Designing a minibinder against phosphonoacetate hydrolase

The target was a Cetobacterium phosphonoacetate hydrolase, or possibly one domain of it. The site combined the end of its chain with nearby loops and helical surface.

Target sequence: MSTKKYKEKLSRVGEFGKDLARRSKSKCELCGASKVKLVIYELPPIPKEPDFNNCIFICEECLNKLNNLNKIKENDLRFLENSIWSETPIIKATSISLLTIIKNKFPWAEDVLYNGYVEKQDLENSEKIIF

Starting binder, 71 residues: DEMREKVEKIVKEHGKSAEVLVEYIEEVISKLESESEKYKFVNLMMEFARQYLDDDDIQILKLEATELLNQ

Structure prediction before any mutation:
């Protein structure tokens, strides 16, 4: 992706920032960190048109982890034990998707999925995310 | 389910190359009518491919597969 296209994609969702801050109560929607810089992350695959419900509001630490899933260590995503219970549907779906990816490396992630209350709709939502 | 087992077998037999898997994904999704089914298939391919491909090849597979989904 060229630098120009990347900058254009960043501006396409910038207007969602107020609503995302409100939805997240200004906390990282994955790890729950407060009083940290939060950024808008568009869940892949990125849709042709901006979609508020395809955005999550997360801290830079979580952003770096999502951009480097191949380098995560066993405990880097432990916050998924909590975020799988999120009342925000897209955050629950994101958590299920991430747990599904890492369960082959980290048995604790499989346990979280088995013990989580994952409904049919939550599973379907998670399957649309391709990390 | 039945699709899951088929995908696992294909990736196990052919999953040494991101390029080969991309070609297979393109062929299969061209025959699927439902966008939901296309996404489900790609996710299954990715899930099993992570067991056999290194991280660089996984990133290539992801980028090319999502490009195919955006057509």
């Amino acid at each position: 992706m060229s630098t120009k296209k990347y900058k254009e994609k960043l501006s396409r969702v910038g207007e969602f920032g107020k609503d995302l801050a409100r939805r997240s109560k200004s906390k990282c929607e994955l790890c729950g960190a407060s009083k940290v810089k939060l950024v808008i992350y568009e869940l892949p695959p990125i849709p042709k048109e901006p979609d508020f419900n395809n955005c999550i509001f997360i801290c830079e630490e979580c952003l770096n982890k999502l951009n480097n899933l191949n380098k995560i260590k066993e405990n880097d995503l432990r916050f998924l034990e909590n975020s799988i219970w999120s009342e925000t549907p897209i955050i629950k779906a994101t958590s299920i998707s991430l747990l599904t990816i890492i369960k082959n490396k980290f048995p604790w992630a499989e346990d979280v999925l088995y013990n989580g209350y994952v409904e049919k709709q939550d599973l379907e939502n998670s399957e649309k995310i391709i990390f | 389910d039945e699709m899951r087992e088929k995908v696992e077998k294909i990736v196990k037999e052919h999953g040494k190359s991101a390029e080969v898997l991309v070609e297979y994904i393109e062929e299969v999704i061209s025959k699927l009518e439902s966008e939901s089914e296309k996404y489900k298939f790609v996710n299954l391919m990715m899930e099993f491919a992570r067991q056999y491909l290194d991280d660089d090849d996984i990133q290539i597979l992801k980028l090319e597969a999502t490009e195919l989904l955006n057509q």

At the outset, the binder's third and fourth helices lay against the target's tail, Glu127 to Phe131, and also reached target Pro45, Asn70, Ile101 and Lys103. All structures and effects on binding here were computed from predictions of the interface, and none was measured. Each round made one or more replacements in the working design, meaning the best design up to that point.

1. The replacement p.Asn43Thr altered a residue in the binder's third helix that rested against target Glu127 and hydrogen-bonded to the backbone of Glu127 and Ile129. Upon this change, the complex was predicted to form less readily, and the working design stayed as it was. No reliable pose emerged. Threonine is shorter and branches near the main chain, so it probably could not reach the amide's partners.

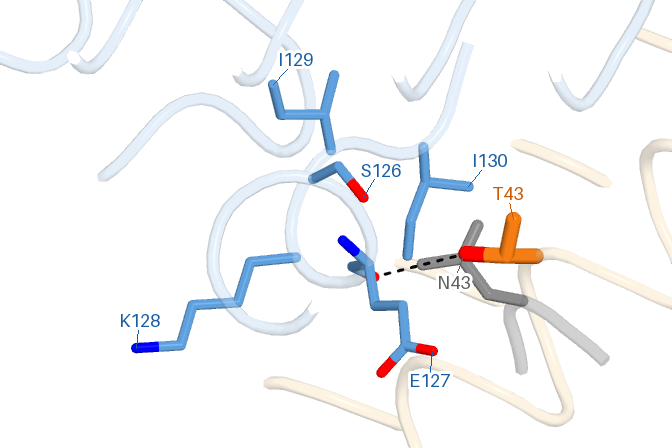
Binder p.Asn43Thr, with the old side chain in gray, the new one in orange and target Ser126 to Ile130 in blue. Only one of the repeated predictions is pictured each time, with dashes for its possible hydrogen bonds; the text goes by what most predictions agree on, which may be fewer bonds.

2. This round paired p.Tyr39Thr with p.Glu47Lys in the third helix. Binder Tyr39 had lain against target Pro45, Lys128 and Ile130, while Glu47 had formed a salt bridge with target Lys103. According to the prediction, the pair made the binder worse at holding the target, and it was dropped. The binder's placement was uncertain. Losing the ring, setting two positive charges side by side, or both could have been responsible.

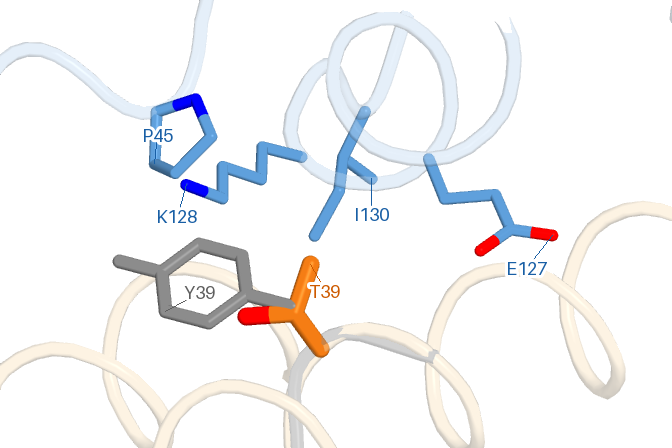
Binder p.Tyr39Thr, overlaid on the earlier pose, with target Pro45, Glu127, Lys128 and Ile130.

3. Next came p.Asn43Leu and p.Lys62Glu. Binder Asn43 had bonded to the backbone of the target's tail, and Lys62, in the fourth helix, had leaned on target Ile130 and Phe131. Once both were introduced, the design became a weaker binder in the model, so neither was kept. There was no dependable pose to inspect. Leucine's side chain cannot hydrogen-bond, and glutamate may have suited the nonpolar tail residues poorly, but the effects could not be separated.

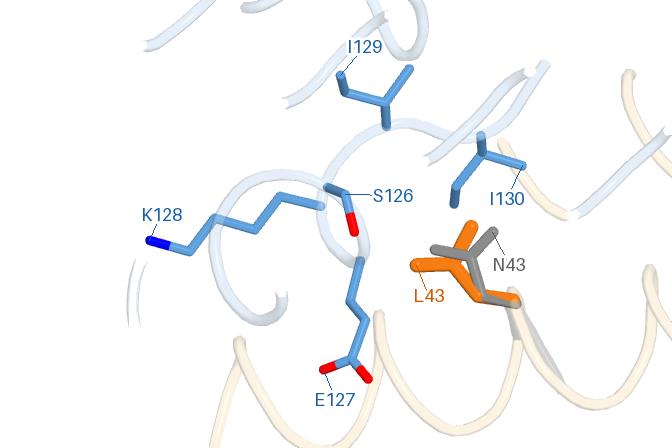
Binder p.Asn43Leu, overlaid on the earlier pose, with target Ser126 to Ile130.

4. With p.Tyr39Gln, a flexible amide replaced the binder ring that touched target Pro45, Lys128 and Ile130. The predicted affinity trailed that of the working design, and tyrosine stayed. The variant could not be placed with confidence. An aromatic ring offers a broad face to proline and aliphatic side chains, which glutamine presumably could not match.

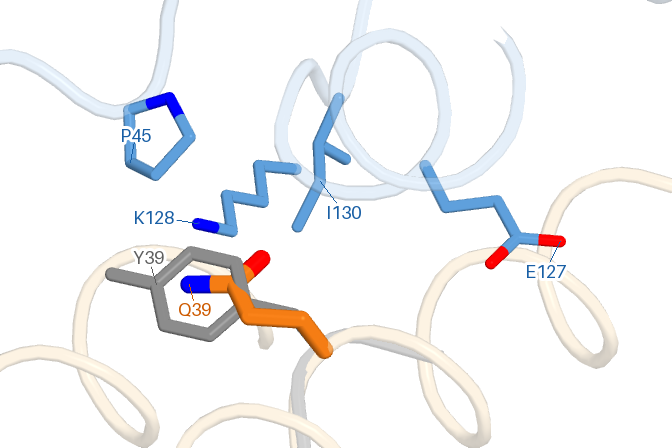
Binder p.Tyr39Gln, overlaid on the earlier pose, with target Pro45, Glu127, Lys128 and Ile130.

5. The replacement p.Tyr39Asp put a short acid at the same binder position, beside target Pro45, Lys128 and Ile130. The modelled complex formed less readily, and the change was set aside. Again the pose was unresolved. Any attraction to target Lys128 apparently failed to make up for the missing ring.

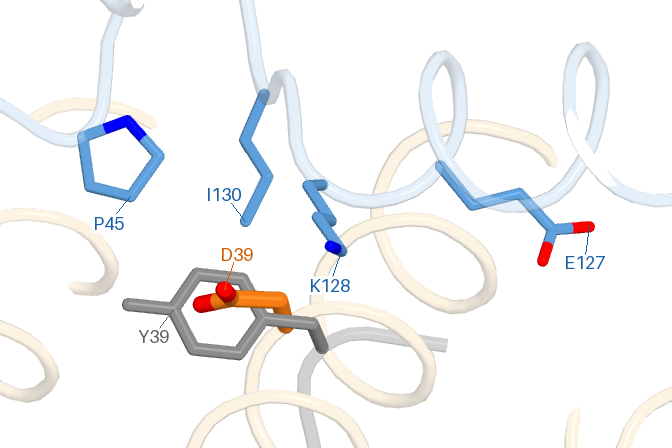
Binder p.Tyr39Asp with target Pro45, Glu127, Lys128 and Ile130.

6. In the binder's fourth helix, p.Leu63Glu changed a residue with no consistent target contact. The prediction left the binder about as good at holding the target as before, and the working design kept its leucine. Glutamate found no regular partner either, which likely explained why so different a side chain mattered so little.

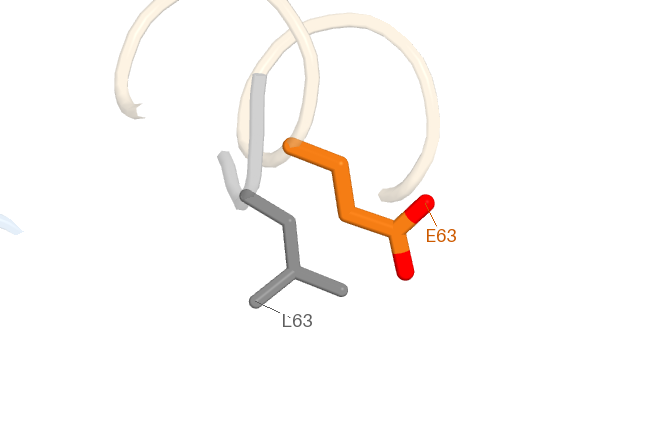
Binder p.Leu63Glu, with no target residue near enough to be drawn.

7. The replacement p.Lys62Gln exchanged the binder lysine lying against target Ile130 and Phe131 for a neutral amide. Once it was introduced, the design became a far tighter binder in the prediction and took over as the working design. Gln62 kept both contacts and added a hydrogen bond to the backbone of Ile130. Elsewhere, binder Asn43 settled against target Ile130, and binder Asn70 bonded to the backbone of target Ile46. The amide probably helped by satisfying exposed backbone without bringing a charge against nonpolar side chains.

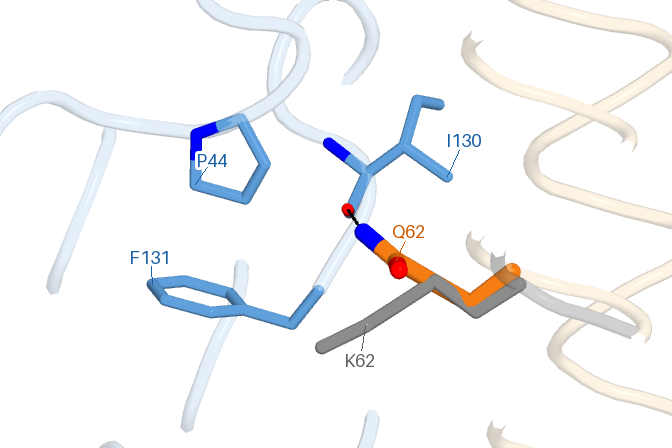
Binder p.Lys62Gln with target Pro44, Ile130 and Phe131.

8. This round combined p.Asp55Asn and p.Gln59Leu in the fourth helix. Binder Asp55 had touched and hydrogen-bonded to target Asn70, whereas Gln59 had no stable partner. The computed affinity conferred by the pair exceeded that of the working design, and both were carried forward. Asn55 bonded to the backbone of target Asn67 and both touched and bonded to Asn68, while Leu59 only grazed Asn67. Binder Glu47 gained a hydrogen bond to target Asn104. Binder Gln62 gained one to the target's Phe131 backbone and traded packing against Ile130 for Pro44, while binder Asn43 stopped resting on target Glu127. The new bonds at position 55 offered a plausible explanation, though neither replacement was tested alone.

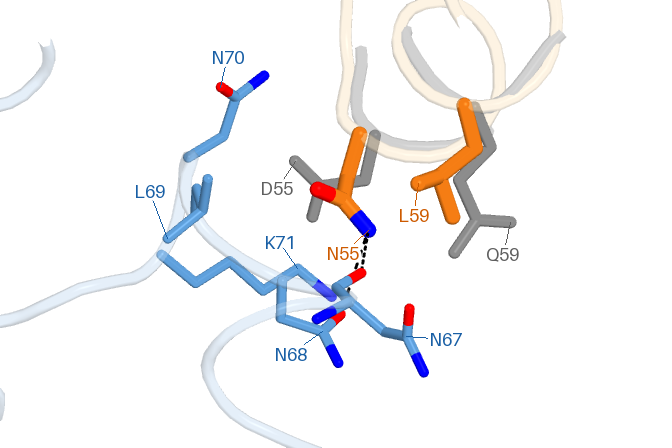
Binder p.Asp55Asn and p.Gln59Leu, with the old binder overlaid on the new pose, beside target Asn67 to Lys71.

9. The replacements p.Gln62Lys and p.Thr66Ser came together. Binder Gln62 had touched target Pro44 and Phe131 and bonded to the tail's backbone, and Thr66, a helical turn away, had met target Pro44, Pro45 and Ile130. Upon these changes, the complex was predicted to form far less readily, and both were discarded. Lys62 lay against target Pro44, Ile130 and Phe131 without hydrogen bonds, and Ser66 retained only Pro45. Binder Asn55 also lost its bond to target Asn67 and gained one to Asn70. Losing the amide and threonine's methyl group may both have contributed.

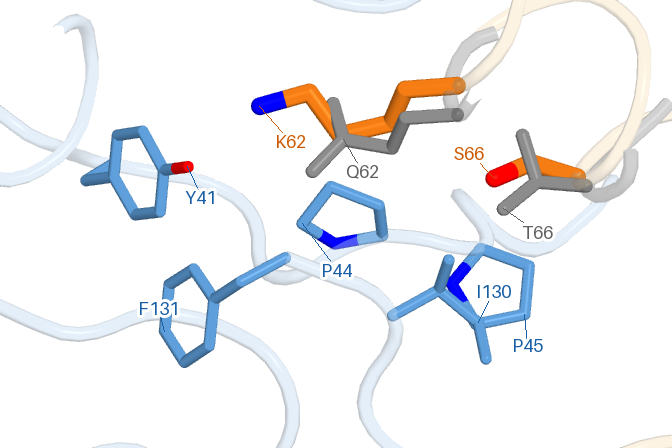
Binder p.Gln62Lys and p.Thr66Ser with target Tyr41, Pro44, Pro45, Ile130 and Phe131.

10. Here p.Asn43Leu was joined by p.Leu53Phe. Binder Asn43 had bonded to the backbone of target Glu127 and Ile129, while Leu53, in a binder loop, had just brushed target Asn70. According to the prediction, the pair made the binder much worse at holding the target, and it was not retained. No trustworthy pose resulted. The loss of asparagine's bonds was a likely cause, although the bulkier phenylalanine could have added to it.

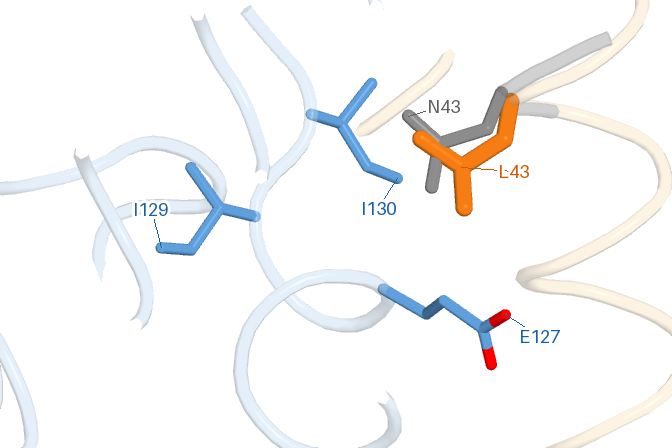
Binder p.Asn43Leu with target Glu127, Ile129 and Ile130.

11. The replacement p.Thr66Trp enlarged the binder residue nestled against target Pro44, Pro45 and Ile130. With tryptophan introduced, the design became a far weaker binder in the model, so threonine remained. Trp66 kept those neighbours and even bonded to the Ile130 backbone. However, binder Glu47 lost its hydrogen bond to target Asn104, and binder Asn55 lost its bonds to target Asn67 and Asn68. The large ring may have shifted the binder, gaining a local contact at the expense of distant ones.

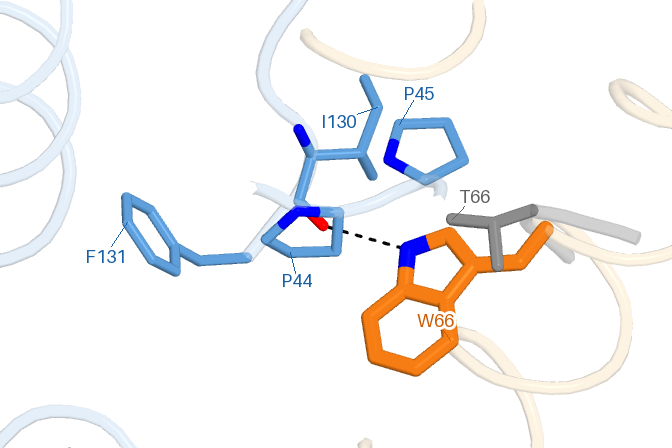
Binder p.Thr66Trp with target Pro44, Pro45, Ile130 and Phe131.

12. In the loop before the binder's fourth helix, p.Asp54Gln replaced an acid that only skimmed target Asn70. The predicted affinity exceeded that of the working design, and the replacement was adopted. Gln54 itself made no lasting target contact, but binder Met46 now lay against target Phe131. The contacts did not directly explain the gain; removing the charge may have let the adjoining helices sit differently.

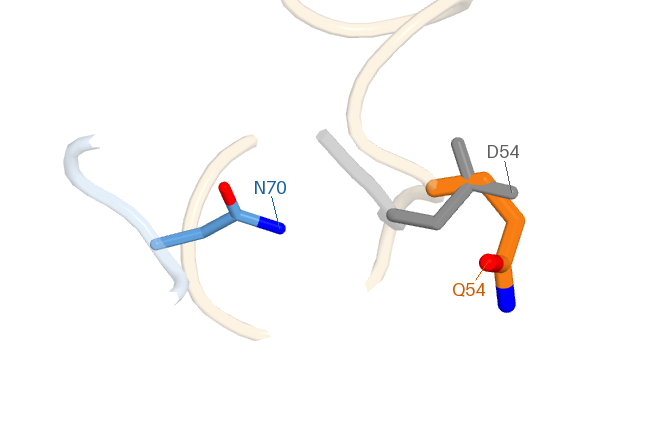
Binder p.Asp54Gln with target Asn70.

13. With p.Asn43Trp, a large aromatic group replaced the binder amide bonded to the backbone of target Glu127 and Ile129. The modelled complex formed far less readily, and asparagine was kept. Trp43 lay against target Thr100 and Ile101 instead, while binder Thr66 lost target Pro44 and binder Leu69 lost target Ile130. New nonpolar contact seemed a poor substitute for the backbone bonds, in keeping with every other replacement at this position.

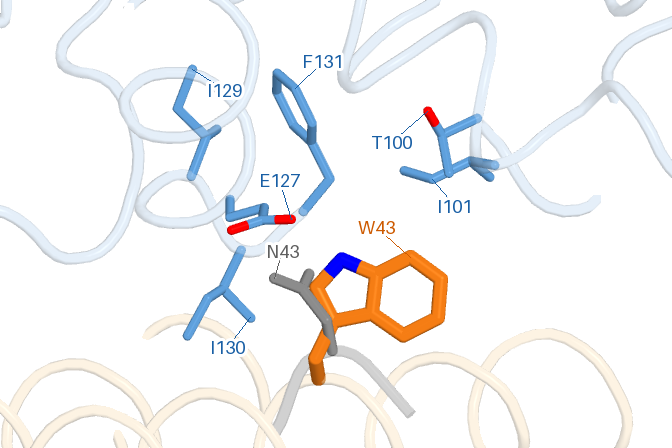
Binder p.Asn43Trp with target Thr100, Ile101, Glu127 and Ile129 to Phe131.

14. The replacement p.Ile58Leu moved a branch point in a fourth-helix residue resting on target Asn70. By the prediction, it made the binder worse at holding the target, and it was left behind. Leu58 still touched that asparagine, but binder Asn55 now bonded to it too, giving up its bond to target Asn67 and its packing against Asn68. Binder Met46 also lost target Phe131. Isoleucine's shape probably helped position its neighbours.

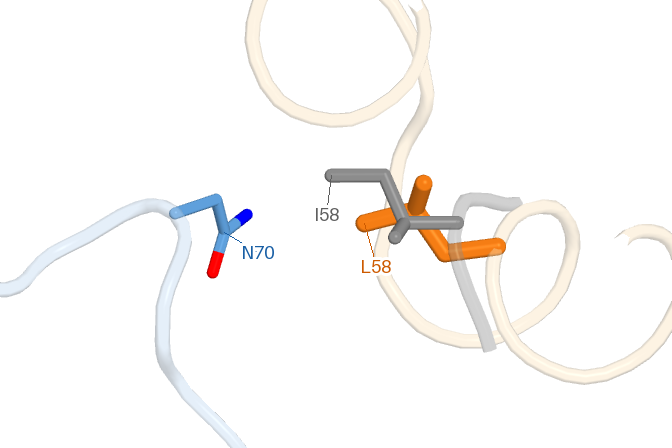
Binder p.Ile58Leu with target Asn70.

15. The replacement p.Asn55Glu put a longer, charged side chain where the binder had hydrogen-bonded to target Asn67 and Asn68. Once it was introduced, the design was predicted to be a weaker binder, and the working design stood. Glu55 touched target Asn70 and formed a salt bridge with Lys71, but binder Met46, Ile58 and Gln62 lost contact with target Phe131, Asn70 and Pro44, respectively. The salt bridge was apparently worth less than the arrangement it displaced.

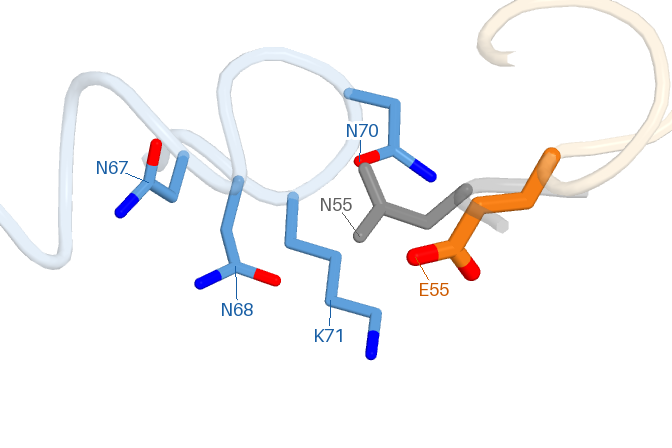
Binder p.Asn55Glu with target Asn67, Asn68, Asn70 and Lys71.

16. On its own, p.Gln62Lys restored lysine where binder Gln62 had touched target Pro44 and Phe131 and bonded to the backbone of Ile130 and Phe131. The computed affinity trailed that of the working design, so glutamine stayed. Lys62 met all those residues but made no hydrogen bonds to them, and binder Met46, Asn55 and Thr66 each lost some packing. Together with round 7, this suggested that glutamine's value lay in its backbone bonds.

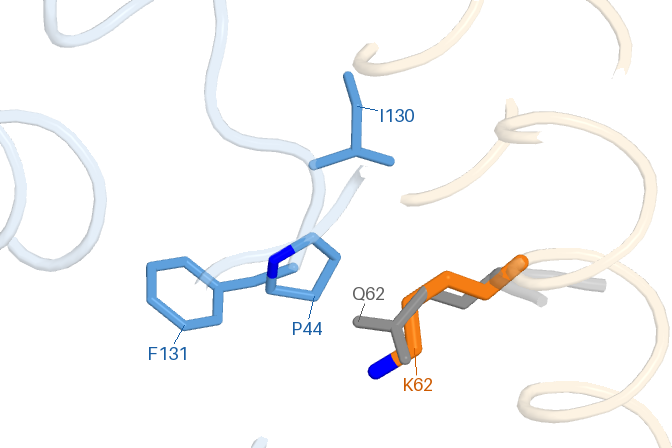
Binder p.Gln62Lys with target Pro44, Ile130 and Phe131.

The best design overall came from round 12 and carried p.Asp54Gln, p.Asp55Asn, p.Gln59Leu and p.Lys62Gln. It was predicted to bind far better than the starting design, with a confidently modelled interface.

Final binder: DEMREKVEKIVKEHGKSAEVLVEYIEEVISKLESESEKYKFVNLMMEFARQYLQNDDILILQLEATELLNQ

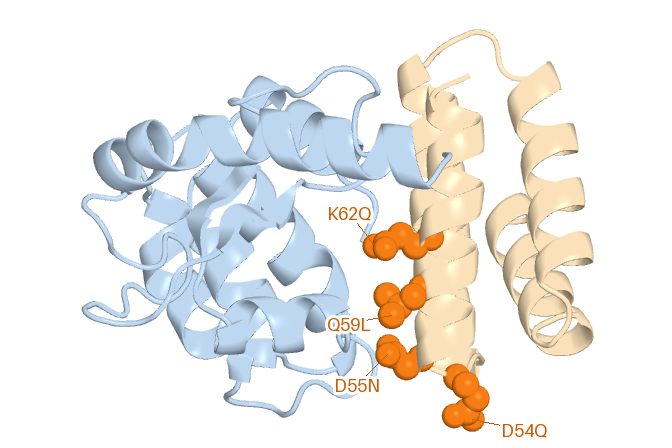
The whole final complex, with the target in pale blue, the binder in pale orange and the side chains that differ from the start as orange spheres.

Against this target, the predictions favored neutral amides that could hydrogen-bond to exposed backbone: binder Asn43 to target Glu127 and Ile129, binder Gln62 to target Ile130 and Phe131, and binder Asn55 to target Asn67. They also favored well-fitted packing, with an aromatic binder Tyr39 and a compact Thr66 against target Pro45 and Ile130, and a beta-branched binder Ile58 against target Asn70. At binder position 54, glutamine was preferred to aspartate. Binder Val42, Met46, Arg50, Leu69 and Asn70 completed the interface but were never varied, so their preferences remained unknown.

The predictions disfavored giving up the amide at binder position 43 or the ring at 39, and likewise lysine at 62, glutamate at 55, leucine at 58 and tryptophan at 66. A new salt bridge or a larger contact surface brought no predicted benefit when it came at the cost of the existing backbone bonds.